Biochemist: The target is a putative phage morphogenesis protein of the HK97-gp10 family, from Clostridium.

Target sequence: MSVEFDFSALTKKVSELENKMKNKITKEALNAGADEVLEVQKKLVPVDTGATQKALNKSKLKTKKGTKKIDIGLNSDVEKEIILRGYYNNYGARGKGGTYWINESFNQSKDAAVKSMAKVIKEELV

Starting minibinder sequence: QEDENLGIFITLIINPDENPPTPETLKAAKPKSAEELERLIDEKIFKQIPIQLPSDEEAMRRPRILLAEYRAEQ

Structural biologist: Every structure and binding outcome here is a prediction from modeled complexes, not a measurement.

Biochemist: Binder Leu37, in the second helix, has no steady contact with the target. Does the Leu37→Ala variant lose affinity?

Structural biologist: No, predicted affinity is preserved. Alanine only grazes target Leu10, and the leucine probably contributes little in this design. The starting binder remains our reference, the best design so far.

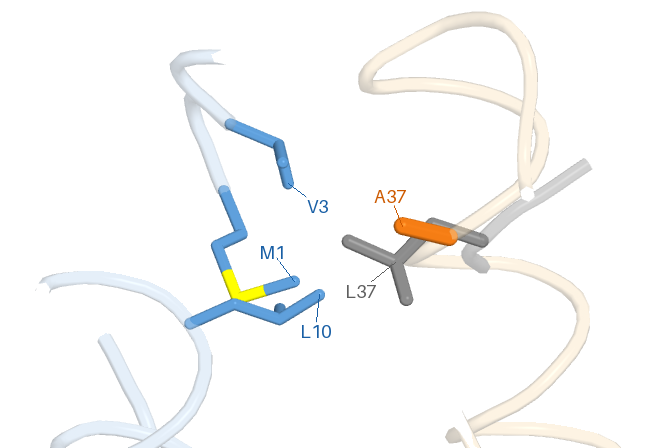
Leu37→Ala near target Met1, Val3 and Leu10, with the old binder laid onto the new pose; the old side chain is gray, the new one orange and the target's residues blue. The close-ups each come from a single predicted structure, whose polar contacts are dashed; the text counts only contacts that most of the models share.

Biochemist: Binder Leu12, on the strand, nestles against target Gly33, Ala34, Val37, Ile72 and Met117, and pairs its backbone with Ile70. Is binding preserved in Leu12→Pro?

Structural biologist: No, it's predicted to fall sharply, and no reliable bound arrangement emerges. Proline lacks a backbone amide hydrogen, so it probably disrupts strand pairing while filling the pocket poorly.

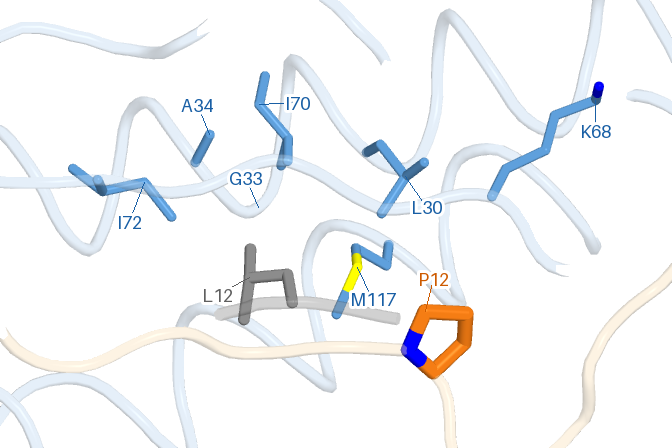
Leu12→Pro laid onto the earlier design's pose, near target Gly33, Ala34, Ile70 and Ile72.

Biochemist: Is Leu12→Tyr, in that same pocket, expected to increase affinity?

Structural biologist: No; a large decrease is expected, again without a trustworthy complex. Tyrosine can pair its backbone normally, so its bulky ring and polar hydroxyl are the likely misfit.

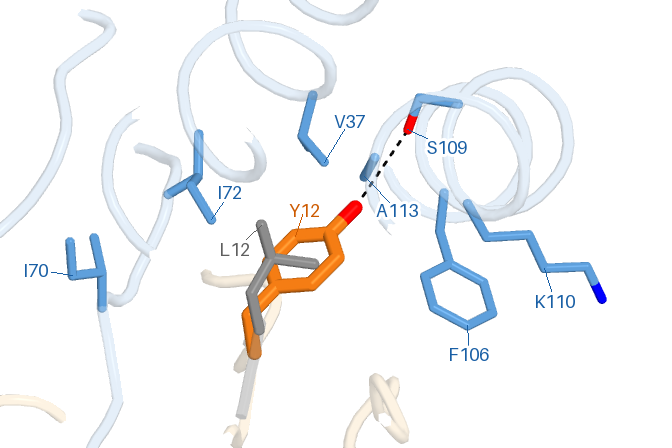
Leu12→Tyr with target Val37, Ile70, Ile72 and Phe106.

Biochemist: Binder Leu67, in the third helix, rests on target Leu84. Summarise the binding consequence of Leu67→Phe.

Structural biologist: Reduced binding, in the prediction. The ring only brushes target Leu84 and Tyr88, and binder Asn5 loses its hydrogen bonds. The rigid ring may seat the helix less snugly.

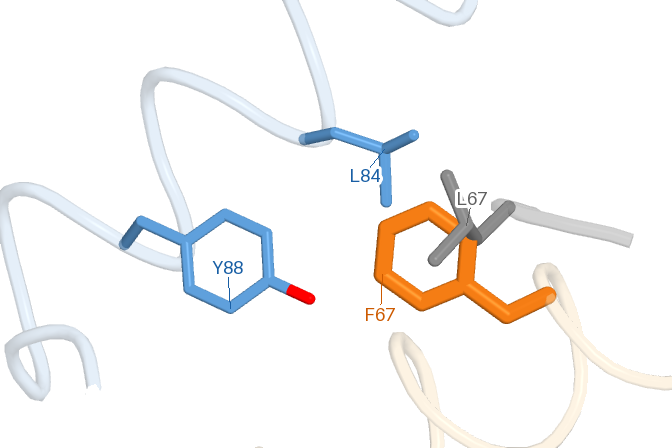
Leu67→Phe with target Leu84 and Tyr88.

Biochemist: Back to binder Leu12 and its hydrophobic pocket. Give me a call on Leu12→Lys: keep, cut, or indifferent?

Structural biologist: Cut; predicted binding is far worse, and the binder's placement is uncertain. Burying a charge there is probably costly. With proline and tyrosine, this suggests the site needs a medium-sized, nonpolar residue that can pair as a strand.

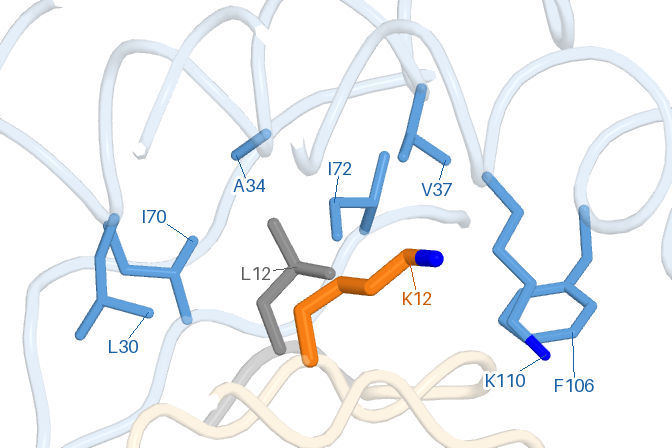
Leu12→Lys with target Leu30, Ala34, Val37 and Ile72.

Biochemist: Binder Gly7, in the loop before the strand, hydrogen-bonds through its backbone to target Tyr87. Would Gly7→Gln strengthen the grip?

Structural biologist: No, the modeled grip weakens greatly, with no dependable docking. There may be no room for a side chain, or the loop may need backbone angles that favor glycine.

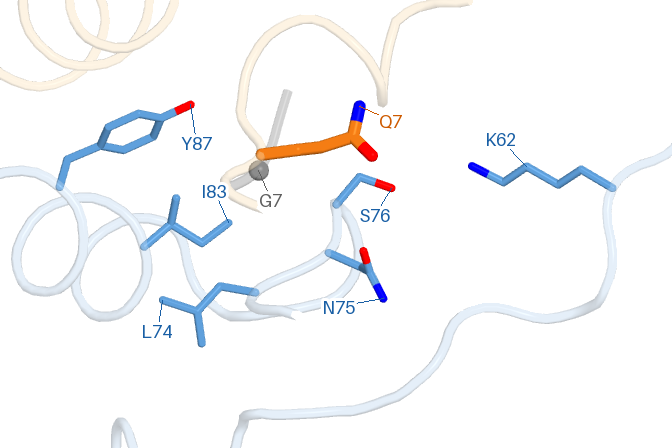
Gly7→Gln with target Leu74, Asn75, Ile83 and Tyr87.

Biochemist: Binder Ile51, in the loop before the third helix, lies against target Phe106 and Val114. Does Ile51→Met lose affinity?

Structural biologist: No, it gains predicted affinity and becomes the reference. Methionine keeps target Phe106 and trades Val114 for Lys110; its longer, flexible chain probably follows this helical surface better. Elsewhere, binder Phe9 meets target Ile72, and binder Glu69 loses its salt bridge to target Lys80.

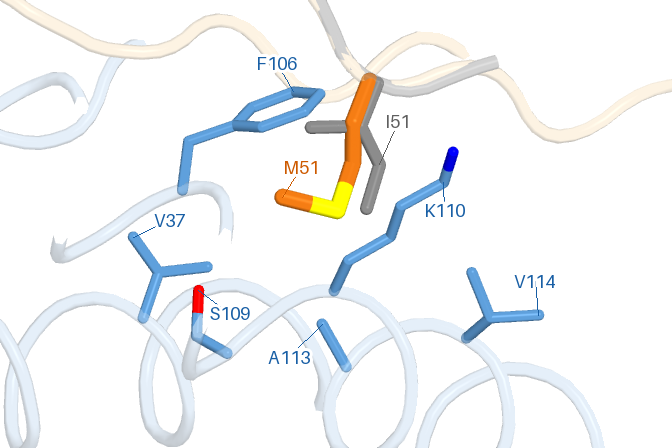
Ile51→Met with target Phe106, Lys110 and Val114.

Biochemist: Binder Leu66, in the third helix, fits against target Lys80, Ile83 and Leu84. Is binding preserved in Leu66→Phe?

Structural biologist: No, the predicted loss is large. Phenylalanine retains target Lys80 and Leu84 but loses Ile83, and binder Asn5's hydrogen bonds disappear. As at position 67, the ring may be too bulky to settle in.

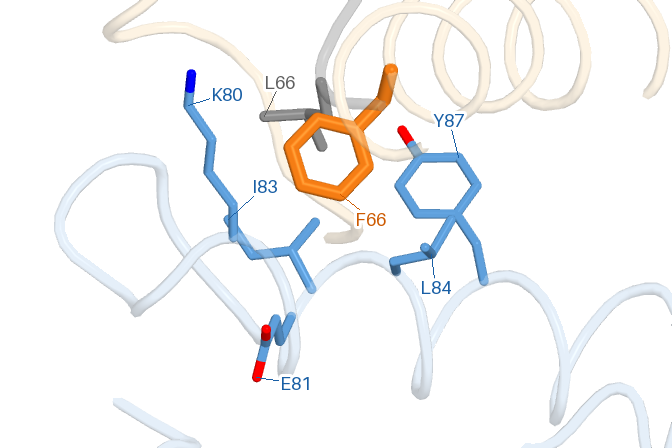
Leu66→Phe with target Lys80, Ile83 and Leu84.

Biochemist: Further along that helix, binder Glu69 leans on target Lys80. Is Glu69→Met expected to increase affinity?

Structural biologist: Yes, an increase is expected, and the reference now carries Ile51→Met/Glu69→Met. Methionine still touches target Lys80. With the salt bridge already gone, a nonpolar chain may suit the lysine's hydrocarbon stem better. Distant contacts could also contribute: binder Pro21 gains target Val14, and binder Pro31 gains target Phe7.

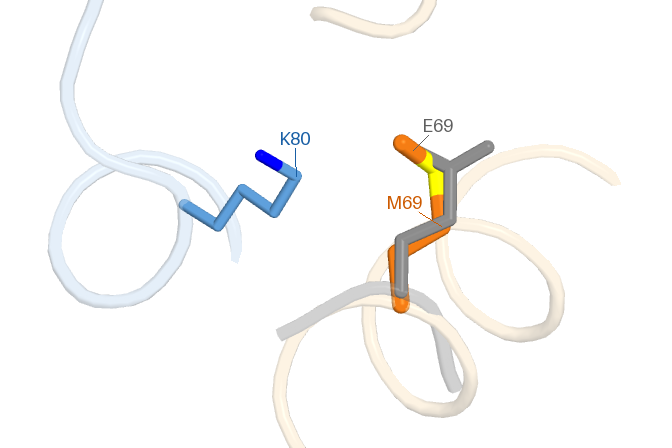
Glu69→Met with target Lys80.

Biochemist: Binder Leu53, in a loop, contacts target Ile102, Asn103 and Phe106. Summarise the consequence of Leu53→Phe.

Structural biologist: Greatly reduced predicted binding. The ring touches the same residues, so the local contacts don't explain it. Binder Pro21 and Leu37 lose target Val14 and Phe7 respectively, perhaps because the added bulk shifts the binder.

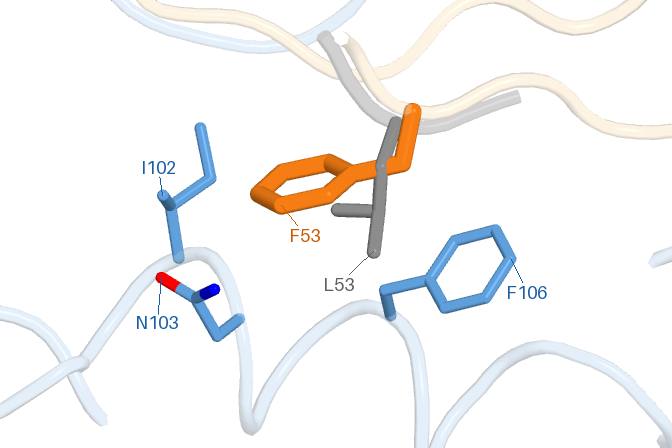
Leu53→Phe with target Ile102, Asn103 and Phe106.

Biochemist: Binder Pro21, just before the first helix, sits against target Val14. Pro21→Ala: keep, cut, or indifferent?

Structural biologist: Cut; predicted binding worsens. Alanine makes no lasting contact, and binder Pro23, Leu26 and Pro31 let go of target Thr11, Val14 and Phe7. Proline's rigidity probably holds this stretch against the target's first helix.

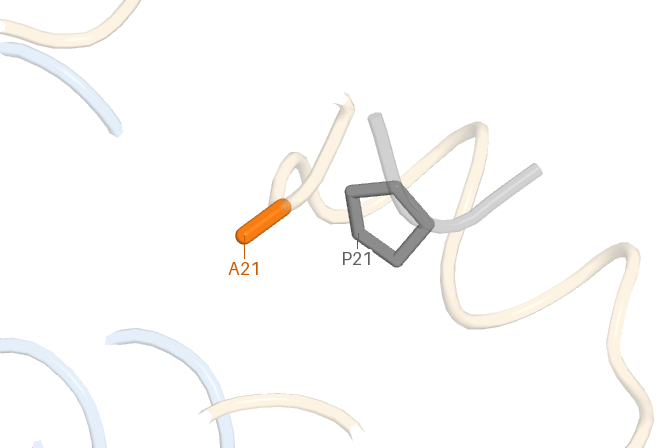
Pro21→Ala with the old binder laid onto the new pose and no target residue close enough to draw.

Biochemist: Binder Glu58, in the third helix, just skims target Tyr87. Would Glu58→Asp strengthen the grip?

Structural biologist: No, it weakens the modeled grip. Aspartate skims the same tyrosine, which explains little, while binder Pro31 and Leu37 lose target Phe7. Aspartate is generally less favorable within helices, so the cost may lie in the binder's fold.

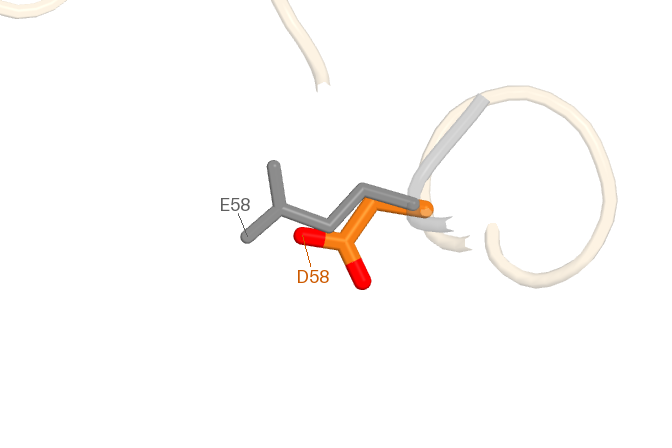
Glu58→Asp, with no target residue close enough to draw.

Biochemist: Binder Glu2, in the opening loop, has no persistent target contact. Does Glu2→Val lose affinity?

Structural biologist: No, predicted affinity holds about level, and the reference stands. Valine finds no steady partner either, so this position probably lies outside the interface.

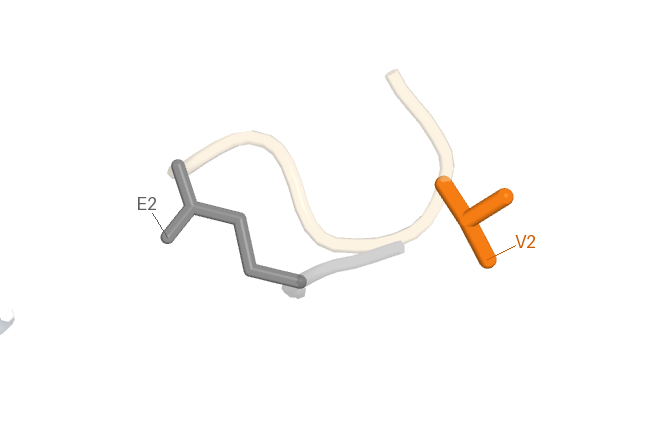
Glu2→Val with the old binder laid onto the new pose and no target residue close enough to draw.

Biochemist: Binder Pro16, in the loop after the strand, rests against target Met21. Is binding preserved in Pro16→Thr?

Structural biologist: No, it's predicted to drop steeply. Threonine hydrogen-bonds to the backbone of target Gly66, but the Met21 contact goes, as do binder Pro21's and Pro31's contacts with target Val14 and Phe7. The new bonds apparently cannot replace proline's shape and stiffness.

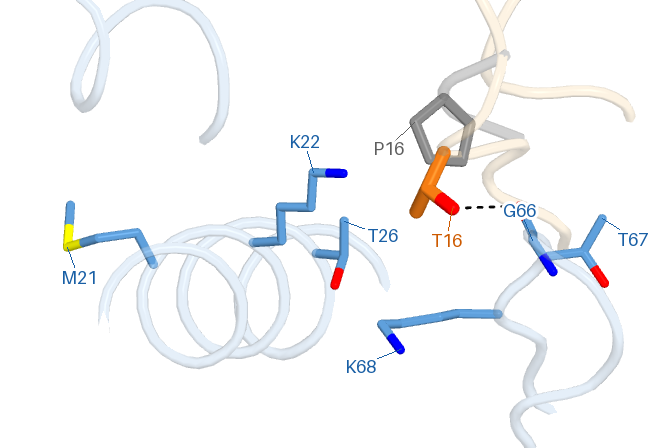
Pro16→Thr with target Met21, Thr26, Gly66 and Lys68.

Biochemist: Its neighbor, binder Asn15, lightly touches target Thr67. Is Asn15→Leu expected to increase affinity?

Structural biologist: No; a decrease is expected. Leucine only grazes target Gly66 and Thr67, burying little, and binder Pro23 and Leu37 lose target Thr11 and Phe7. Asparagine may suit this loop's shape better.

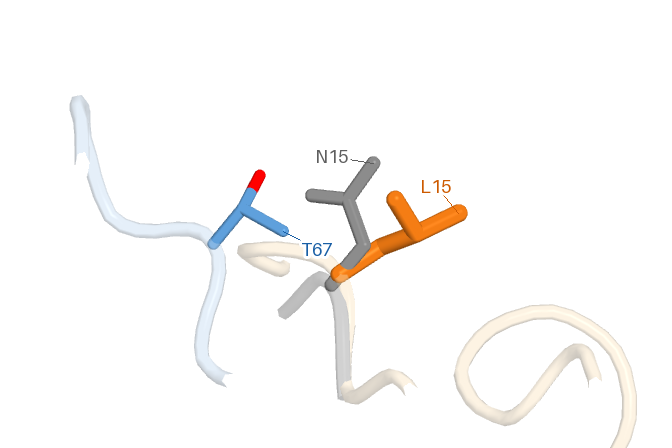
Asn15→Leu with target Thr67.

Biochemist: Binder Ile14, on the strand, contacts target Thr26, Leu30 and Met117 and pairs its backbone with Lys68. Summarise the consequence of Ile14→Leu.

Structural biologist: Reduced binding is predicted. The pairing survives, but leucine exchanges target Met117 for Met21, and binder Leu12 loses target Val37. Isoleucine, which branches next to the backbone, favors strands and probably fits this pocket better.

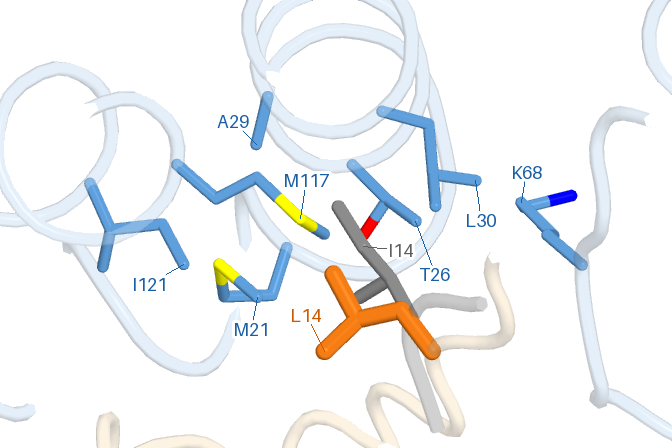
Ile14→Leu with target Met21, Thr26, Leu30 and Met117.

Biochemist: Return to binder Pro16, against target Met21. What's your call on Pro16→Gln?

Structural biologist: Cut; modeled binding is much worse. Glutamine hydrogen-bonds to target Thr26, pairs its backbone with Gly66 and touches Lys68, yet loses Met21. As with threonine, binder Pro21 leaves target Val14, suggesting that Pro16 steers the following loop.

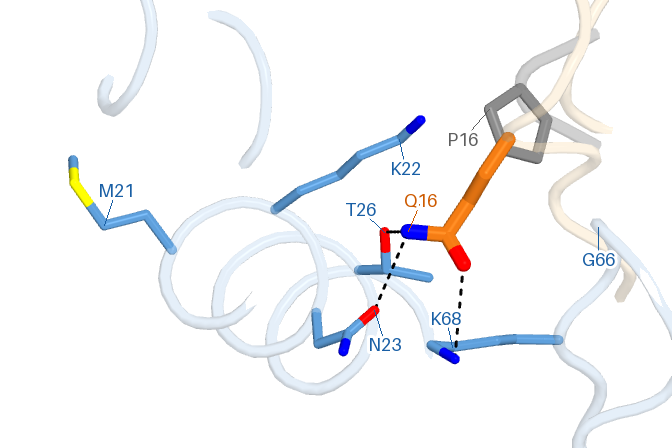
Pro16→Gln with target Met21, Thr26, Gly66 and Lys68.

Biochemist: Binder Lys27, in the first helix, lies against target Phe7. Would Lys27→Ile strengthen the grip?

Structural biologist: No, the predicted grip is far weaker, with no convincing bound position, so the cause is uncertain. Lysine may offer the ring a flexible stem while keeping its charge in water, which a short, branched isoleucine cannot do.

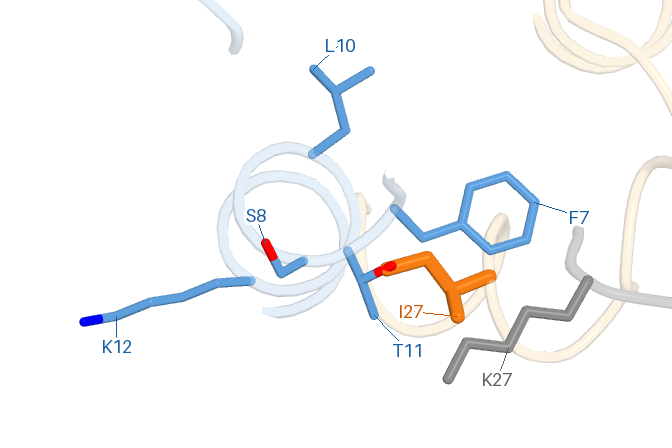
Lys27→Ile laid onto the earlier design's pose, near target Phe7, Leu10 and Thr11.

Biochemist: Binder Asn5, in the opening loop, hydrogen-bonds to target Asp71, Asn75 and the backbone of Ser76. Does Asn5→His lose affinity?

Structural biologist: Yes, much of the predicted affinity is lost. Histidine merely brushes target Ser76, and those hydrogen bonds vanish. Its ring probably cannot reproduce the geometry of asparagine's compact amide, which both donates and accepts.

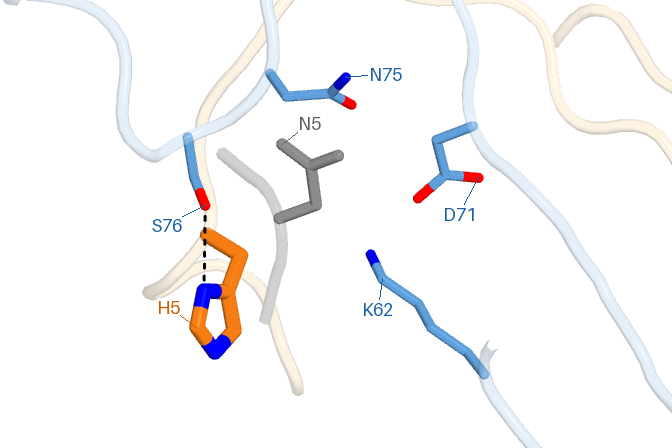
Asn5→His with target Asp71, Asn75 and Ser76.

Biochemist: Which design comes out best overall?

Structural biologist: Ile51→Met/Glu69→Met, which is predicted to bind far better than the start, with a confidently modeled interface.

Its sequence: QEDENLGIFITLIINPDENPPTPETLKAAKPKSAEELERLIDEKIFKQIPMQLPSDEEAMRRPRILLAMYRAEQ

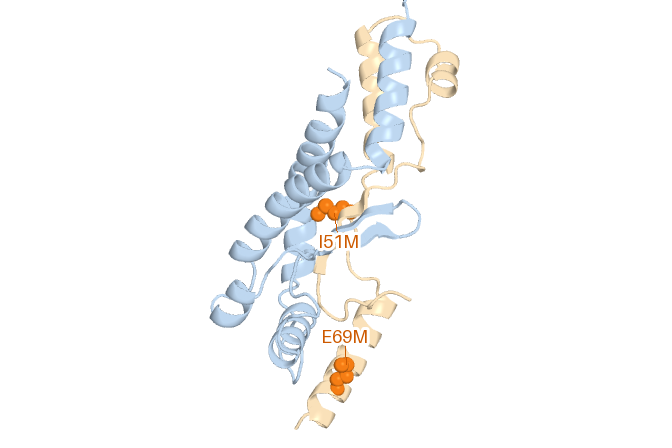
The whole final complex, with the target pale blue, the binder pale orange and the side chains of Ile51→Met/Glu69→Met as orange spheres.

Biochemist: What does this target want from a binder?

Structural biologist: The predictions favor a strand paired along target Lys68 to Leu74, anchored by the aliphatic side chains of binder Ile8, Ile10, Leu12 and Ile14, though only the last two are varied here. Leading into it, they favor Asn5 for hydrogen bonding and glycine at 7. Beyond it, binder Pro16, Pro21 and Lys27 appear to secure the fit against the target's first helix.

Binder Ile45, Phe46 and Ile49 cover the target's Val114 to Ile121 stretch. Around target Phe106, the models prefer methionine at binder position 51 and leucine at 53. Against target Lys80 to Leu84, they prefer leucines at binder positions 66 and 67 and methionine at 69.

They disfavor phenylalanine in place of those leucines; proline, tyrosine or lysine at 12; and trading Pro16 for extra hydrogen bonds. Even binder Asn15 and Glu58, which hardly meet the target, are better left as they are than replaced by leucine and aspartate.